# Mutating a helical minibinder against shikimate kinase

The binder covers a broad surface of shikimate kinase from Listeriaceae, where hydrophobic side chains from several helices lie beside glycine-rich loops and charged residues. The binder has 80 residues. Its first helix makes most of the contacts, while its second and third reach adjoining patches.

Target sequence: MNQIVLTGFMGAGKSTVGKILAEKLRLPLIDIDTEIQSEHQISITEIFANLGEPVFRTIEHQTLTSALLKDAVISTGGGIILSNDNRSILESADFVVYLKTSPNTFLARLKGDTTRPLIQEKSREEIISLFESRTKLYEGVAHLILETDELTPEEIANQIKQDFEIRKEQA

Starting binder: SAESESYELFFEFLIALDEIIDSGELAPDELIKAFVEYFKQMNDDEAKKEFLDFFIDFLRDDEDVDFTEEHYQELMRKVQ

The two are predicted to dock like this:
Amino acid sequence: MNQIVLTGFMGAGKSTVGKILAEKLRLPLIDIDTEIQSEHQISITEIFANLGEPVFRTIEHQTLTSALLKDAVISTGGGIILSNDNRSILESADFVVYLKTSPNTFLARLKGDTTRPLIQEKSREEIISLFESRTKLYEGVAHLILETDELTPEEIANQIKQDFEIRKEQA
Amino acid sequence: SAESESYELFFEFLIALDEIIDSGELAPDELIKAFVEYFKQMNDDEAKKEFLDFFIDFLRDDEDVDFTEEHYQELMRKVQ
Repeated sequence: MNQIVLTGFMGAGKSTVGKILAEKLRLPLIDIDTEIQSEHQISITEIFANLGEPVFRTIEHQTLTSALLKDAVISTGGGIILSNDNRSILESADFVVYLKTSPNTFLARLKGDTTRPLIQEKSREEIISLFESRTKLYEGVAHLILETDELTPEEIANQIKQDFEIRKEQA
Repeated sequence: SAESESYELFFEFLIALDEIIDSGELAPDELIKAFVEYFKQMNDDEAKKEFLDFFIDFLRDDEDVDFTEEHYQELMRKVQ
């Protein structure tokens, strides 16, 4: 299949990379969170607020399952890896790319006053430890891991395209 | 442990917040409801305090969130 799944936190530029990559490959872009919002006519925030995370992950799994039947660049939400069911179907996907960011890049997206960190030292240590433990989950389903902190979205898309084309030649 | 599970909830909310920020509009009422769902599951007082402090600071400092005194009073009512 002509299919690429992008995983990772949104701070890695995943939406922007997905657009550029879809254009370069002349494939449709499917954004799982956008599909959820369009299909259910409610926002991601409303789902978390009113229905809760377990219901969101069930909806997310259904939408991901449908998307994986298509030739597309598929952009996933940052928490997609937290579901065992989502990991199971990602393990069978043709080409999964993990856009890896550092813990510091992730925390920087949760912006606040740059002179005072939003997360205190103890919580920061615990959160970084959890971030690092979750990295193994992203890596466990990935066919390509790109460290993105020093790369532009264009550079990331070009590297993905190159590896995708090599992978297709070897298939 | 209660402490470990509480920091896992805190982290899981940060992941949800990362998706919410990327999705666009940030309605304070809905953010507060989502936060309270995670907060009420916590059983470690130190983690709860740090989580609440983070969330108040986030709402006050984010340019796209119209966080008012009425929202603050609602939040404090729901977490007490």

All structures are computed, and every change in binding is a prediction rather than a measurement. Each variant mutates the binder's running best, initially the starting design, and is compared with it.

## Aspartate 18 to leucine and serine 23 to leucine

This pair brings a large predicted loss. Asp18 forms a salt bridge with target Arg109 and a hydrogen bond to the backbone of target Met10, neither of which leucine can make. Ser23 only grazes the target. The variant cannot be placed reliably, so its contacts are unknown.

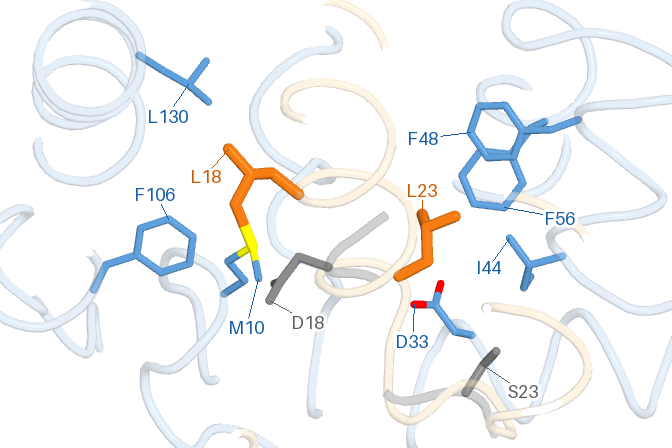
Aspartate 18 to leucine and serine 23 to leucine, with old side chains gray, new ones orange, and target residues, including Met10, Ile44 and Phe106, blue. In every panel, a dashed line is a polar contact in that particular model; some don't hold up in repeat predictions, and the text doesn't count them.

## Phenylalanine 11 to asparagine and aspartate 22 to serine

These mutations are predicted to be severely damaging, and no dependable binding arrangement emerges. Phe11 nestles among target Ile127, Leu130, Phe131 and Arg134, while Asp22 hydrogen-bonds to target Ser15. Small, polar asparagine probably suits that largely hydrophobic patch poorly, although either mutation could contribute.

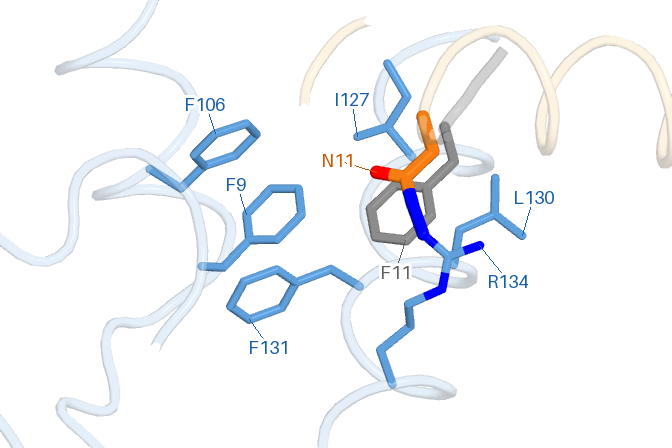
Phenylalanine 11 to asparagine, near target Ile127, Leu130 and Phe131.

## Aspartate 61 to asparagine

Asparagine here is predicted to weaken binding. Asp61, in the third helix, rests against target Gly112, whereas Asn61 merely brushes target Asp113. The negative charge may matter because target Arg116 lies nearby.

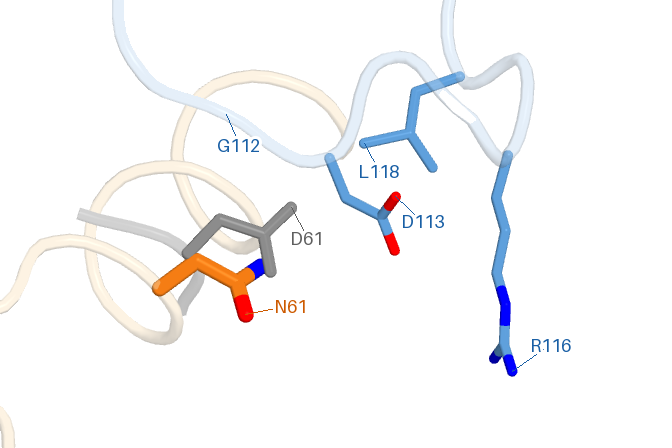
Aspartate 61 to asparagine, near target Gly112, Asp113 and Arg116.

## Serine 23 to histidine and glutamate 50 to threonine

The combination is predicted to be harmless but no better, so the start remains the running best. His23 gains a hydrogen bond to target Asp31, while Thr50 loses the one Glu50 makes to target Ser123. The effects may cancel.

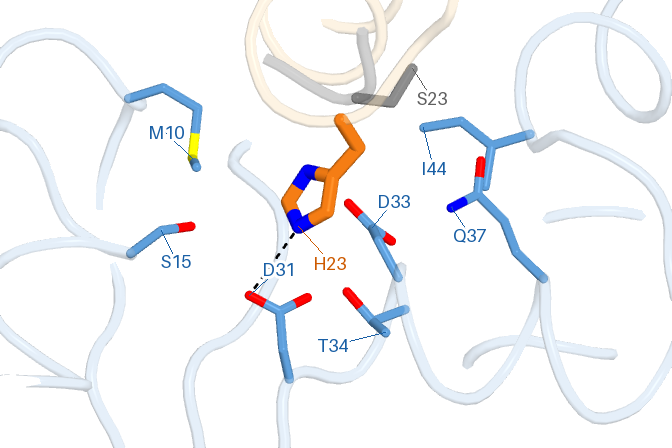
Serine 23 to histidine, near target Asp31 and Asp33.

## Leucine 14 to isoleucine and alanine 34 to phenylalanine

A large predicted loss follows. Ile14 still meets target Phe106 and Leu110 but no longer reaches target Ile119 and Ile127. In the second helix, Phe34 keeps target Phe48 and loses target Ala49. Isoleucine branches closer to the backbone than leucine and may fit less well, but its effect is not isolated.

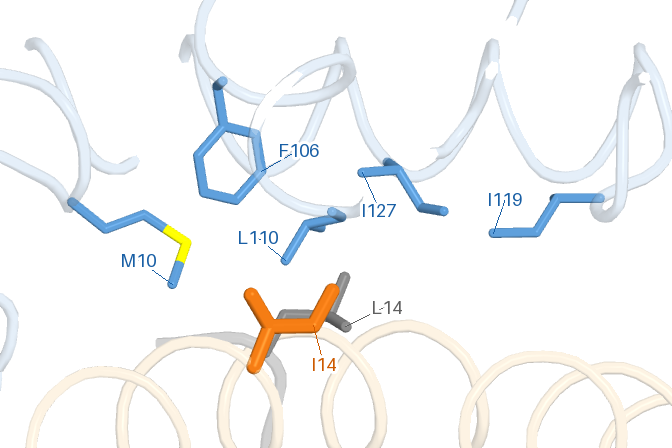
Leucine 14 to isoleucine, among target Phe106, Leu110, Ile119 and Ile127.

## Glutamate 50 to aspartate

Shortening this side chain gives a predicted gain, and the variant becomes the running best. Asp50, in the third helix, retains the hydrogen bond to target Ser123 and adds contact with target Gln120. The shorter acid may make the same bond with less flexibility to give up.

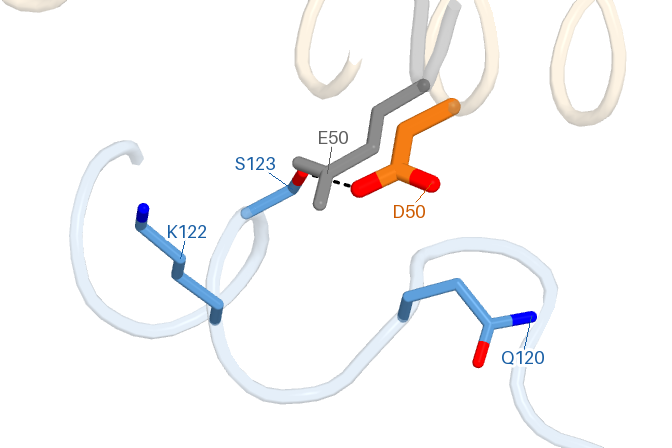
Glutamate 50 to aspartate, near target Gln120 and Ser123.

## Glutamate 25 to aspartate and glutamate 37 to arginine

Together these are predicted to be advantageous, and both are carried forward. Loop residue 25 keeps its backbone hydrogen bond to target Thr45. In the second helix, Glu37 scarcely reaches target Ala49, whereas Arg37 lies against target Leu51 and Gly52. Arginine's reach may help, though the gain belongs to the pair.

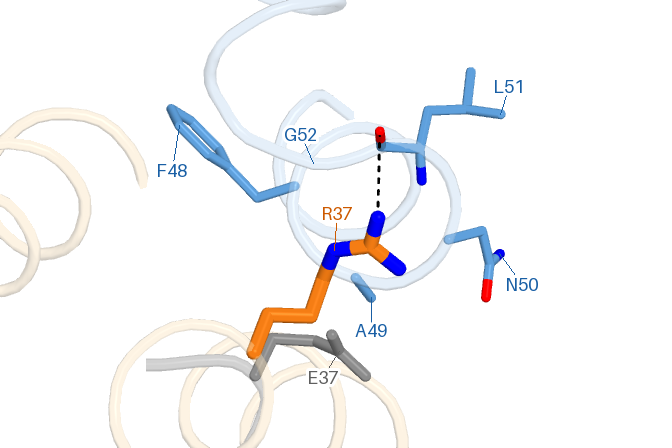
Glutamate 37 to arginine, near target Ala49, Leu51 and Gly52.

## Aspartate 22 to glutamate and alanine 34 to isoleucine

Predicted binding hardly changes, and neither mutation is kept. Glu22 stays against target Met10 and escapes the like charge of target Asp31. Ile34 meets target Phe48 and Ala49, as alanine does. Any electrostatic relief may be offset by binder Glu19 losing its hydrogen bond to the backbone of target Gly79.

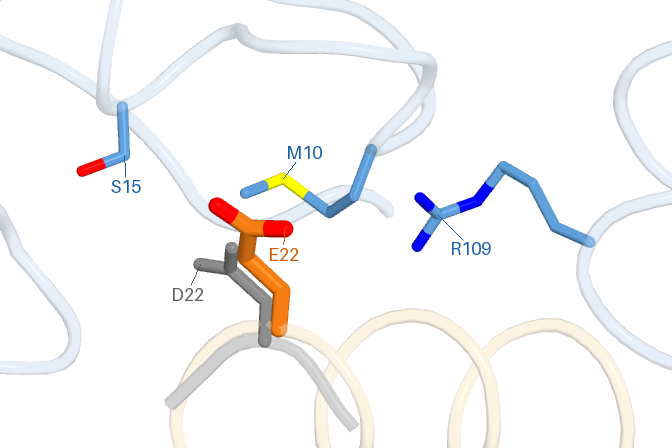
Aspartate 22 to glutamate, near target Met10 and Ser15.

## Glutamate 8 to tyrosine and phenylalanine 11 to glutamine

This variant is predicted to be harmful. Tyr8 touches target Leu130, as Glu8 does. Gln11 gains a hydrogen bond to target Arg134 but loses target Phe106 and Ile127. As with asparagine, an amide seems a poor substitute for the aromatic ring, though neither replacement is tested alone.

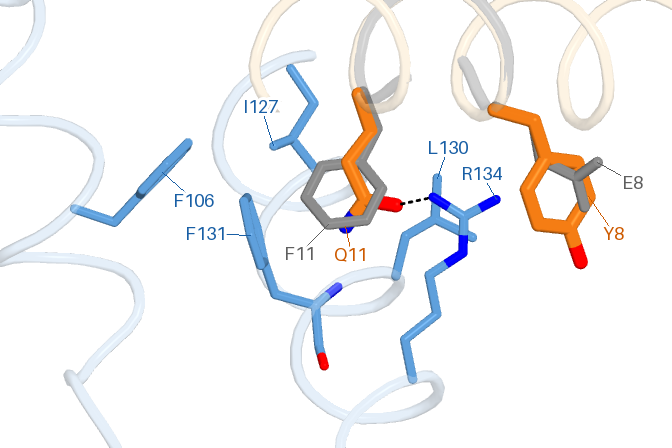
Glutamate 8 to tyrosine and phenylalanine 11 to glutamine, near target Ile127, Leu130 and Arg134.

## Alanine 16 to threonine

Threonine is predicted to be tolerated, without displacing the running best. Both side chains lean on target Phe48 from the first helix, and the added hydroxyl finds no hydrogen-bond partner on the target.

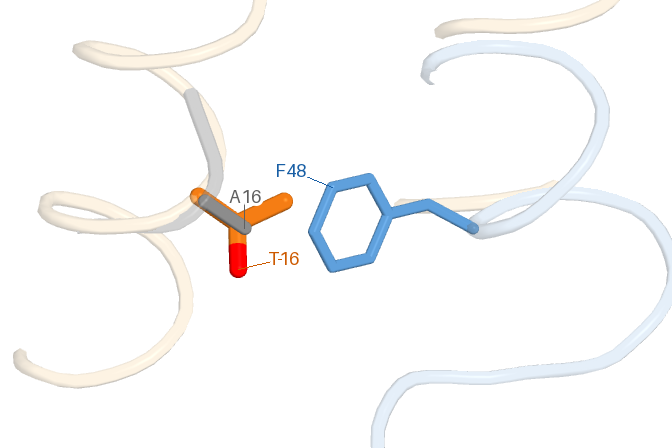
Alanine 16 to threonine, beside target Phe48.

## Aspartate 22 to asparagine and alanine 34 to phenylalanine

The predicted effect is neutral, and the running best stands. Asn22 trades target Met10 for target Gly11 and a hydrogen bond to the backbone of target Ala12. Phe34 retains target Phe48 and Ala49. Its tolerance here suggests that Ile14 drove the earlier loss, although the backgrounds differ.

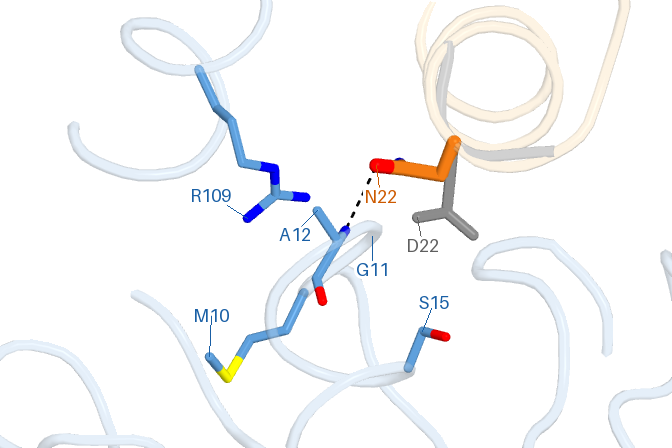
Aspartate 22 to asparagine, near target Met10, Gly11 and Ala12.

## Glutamate 30 to glutamine and aspartate 61 to arginine

Neither a gain nor a loss is predicted, so the pair is set aside. Gln30 stays beside target Glu46 without repelling it. Arg61 makes fuller contact with target Leu118 but brings positive charge near target Arg116. One repulsion may simply replace another.

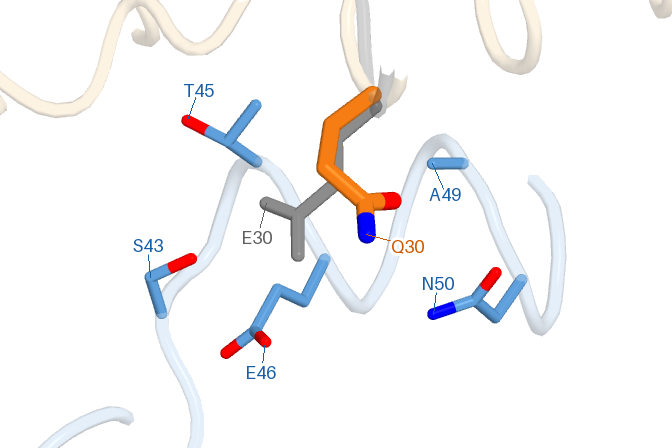
Glutamate 30 to glutamine, near target Glu46 and Ala49.

## Glutamate 8 to aspartate and phenylalanine 10 to valine

The result is a predicted loss. Asp8 exchanges contact with target Leu130 for a salt bridge to target Arg134. Phe10 spans target Ile119 and Ile127, but Val10 reaches only the latter. The reduced hydrophobic coverage may outweigh the new charge pair.

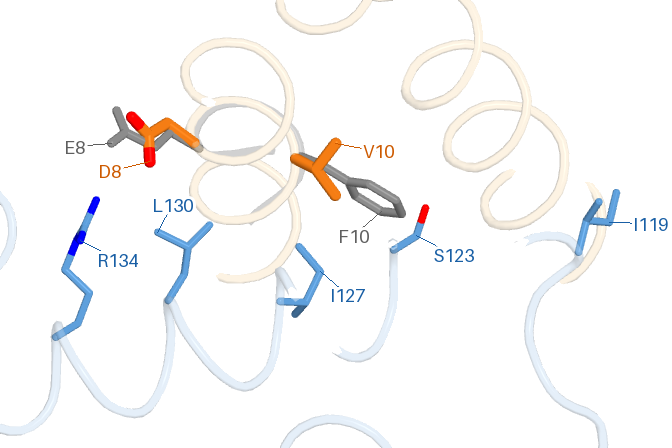
Glutamate 8 to aspartate and phenylalanine 10 to valine, near target Ile119, Ile127 and Arg134.

## Glutamate 12 to arginine and glutamate 30 to leucine

This pair is predicted to strengthen binding and joins the running best. Glu12 sits near the like charge of target Glu53, whereas Arg12 forms a salt bridge with it and touches target Leu82, though it also nears target Arg57. Leu30 removes an acid beside target Glu46 and adds contact with target Thr45. Both plausibly relieve repulsion, in unknown shares.

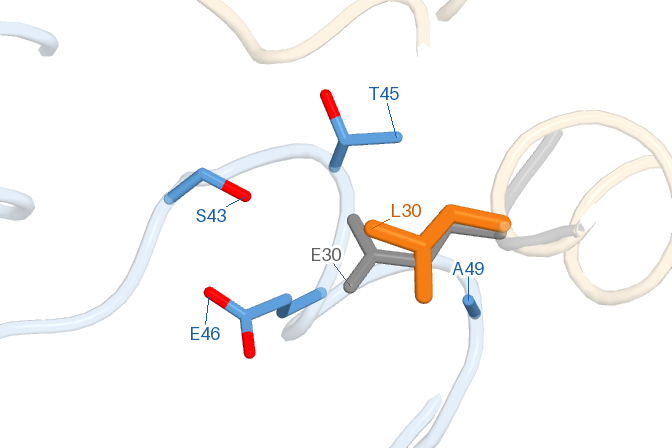
Glutamate 30 to leucine, near target Thr45, Glu46 and Ala49.

## Leucine 14 to tryptophan

Tryptophan is predicted to be tolerated but no improvement, and leucine stays. The ring keeps leucine's partners and adds target Leu107 and Ile119. Meanwhile, binder Phe10 loses target Ile119 and binder Asp18 loses target Phe106, so the bulk may mostly redistribute contacts.

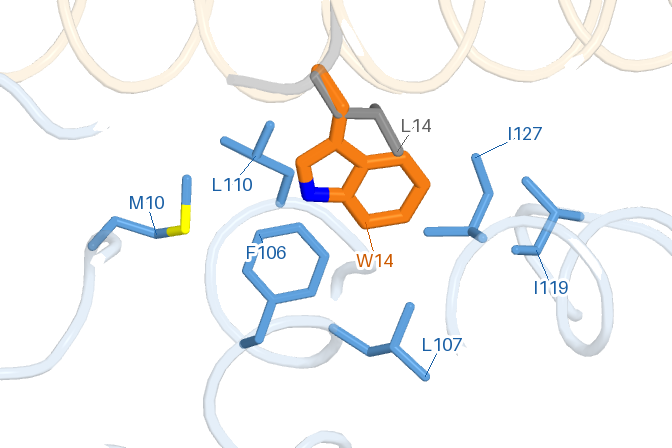
Leucine 14 to tryptophan, among target Phe106, Leu107, Leu110 and Ile119.

## Arginine 12 to isoleucine and isoleucine 15 to asparagine

These mutations are predicted to be damaging and are dropped. Ile12 touches target Glu53 but cannot form arginine's salt bridge. Asn15 keeps target Leu82 and loses target Phe9. Both the missing charge pair and the poorer hydrophobic contact could contribute.

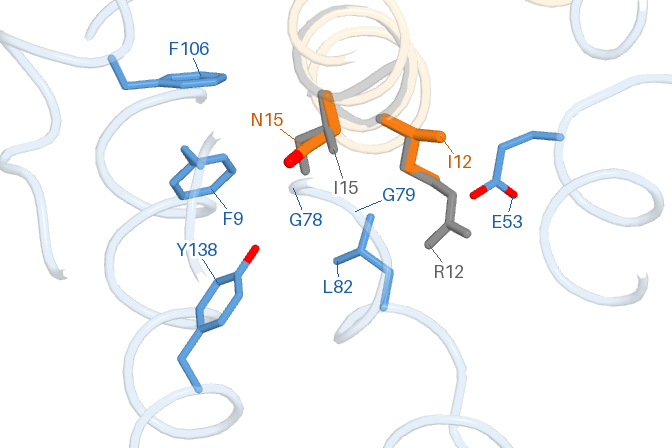
Arginine 12 to isoleucine and isoleucine 15 to asparagine, near target Phe9, Glu53 and Leu82.

## What this target wants from a binder

The best design overall carries Arg12, Asp25, Leu30, Arg37 and Asp50. It shows a large predicted gain over the start, and its interface is modelled with confidence.

Final binder: SAESESYELFFRFLIALDEIIDSGDLAPDLLIKAFVRYFKQMNDDEAKKDFLDFFIDFLRDDEDVDFTEEHYQELMRKVQ

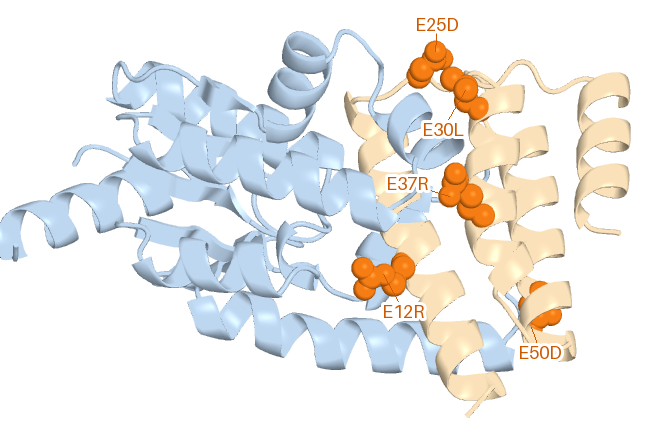
The final complex, with the target pale blue, the binder pale orange, and side chains that differ from the start as orange spheres.

The predictions favor a hydrophobic face on the binder's first helix: aromatic rings at 10 and 11, leucine or tryptophan at 14, and isoleucine at 15. Together these cover target Phe9, Phe106, Leu110, Ile119, Ile127 and Phe131.

Around that face, they favor complementary polar chemistry. Binder Arg12 pairs with target Glu53, binder Asp61 with target Arg116, and the short binder Asp50 with target Ser123. The favored design also keeps Asp18 and has an uncharged residue at 30 and arginine at 37. Binder positions 16, 22 and 34 appear more permissive.

Much of this evidence comes from paired mutations, but the predictions argue against amides at binder positions 11 and 15, β-branched side chains at 10 and 14, leucines at 18 and 23 together, and acids facing target Glu46 and Glu53.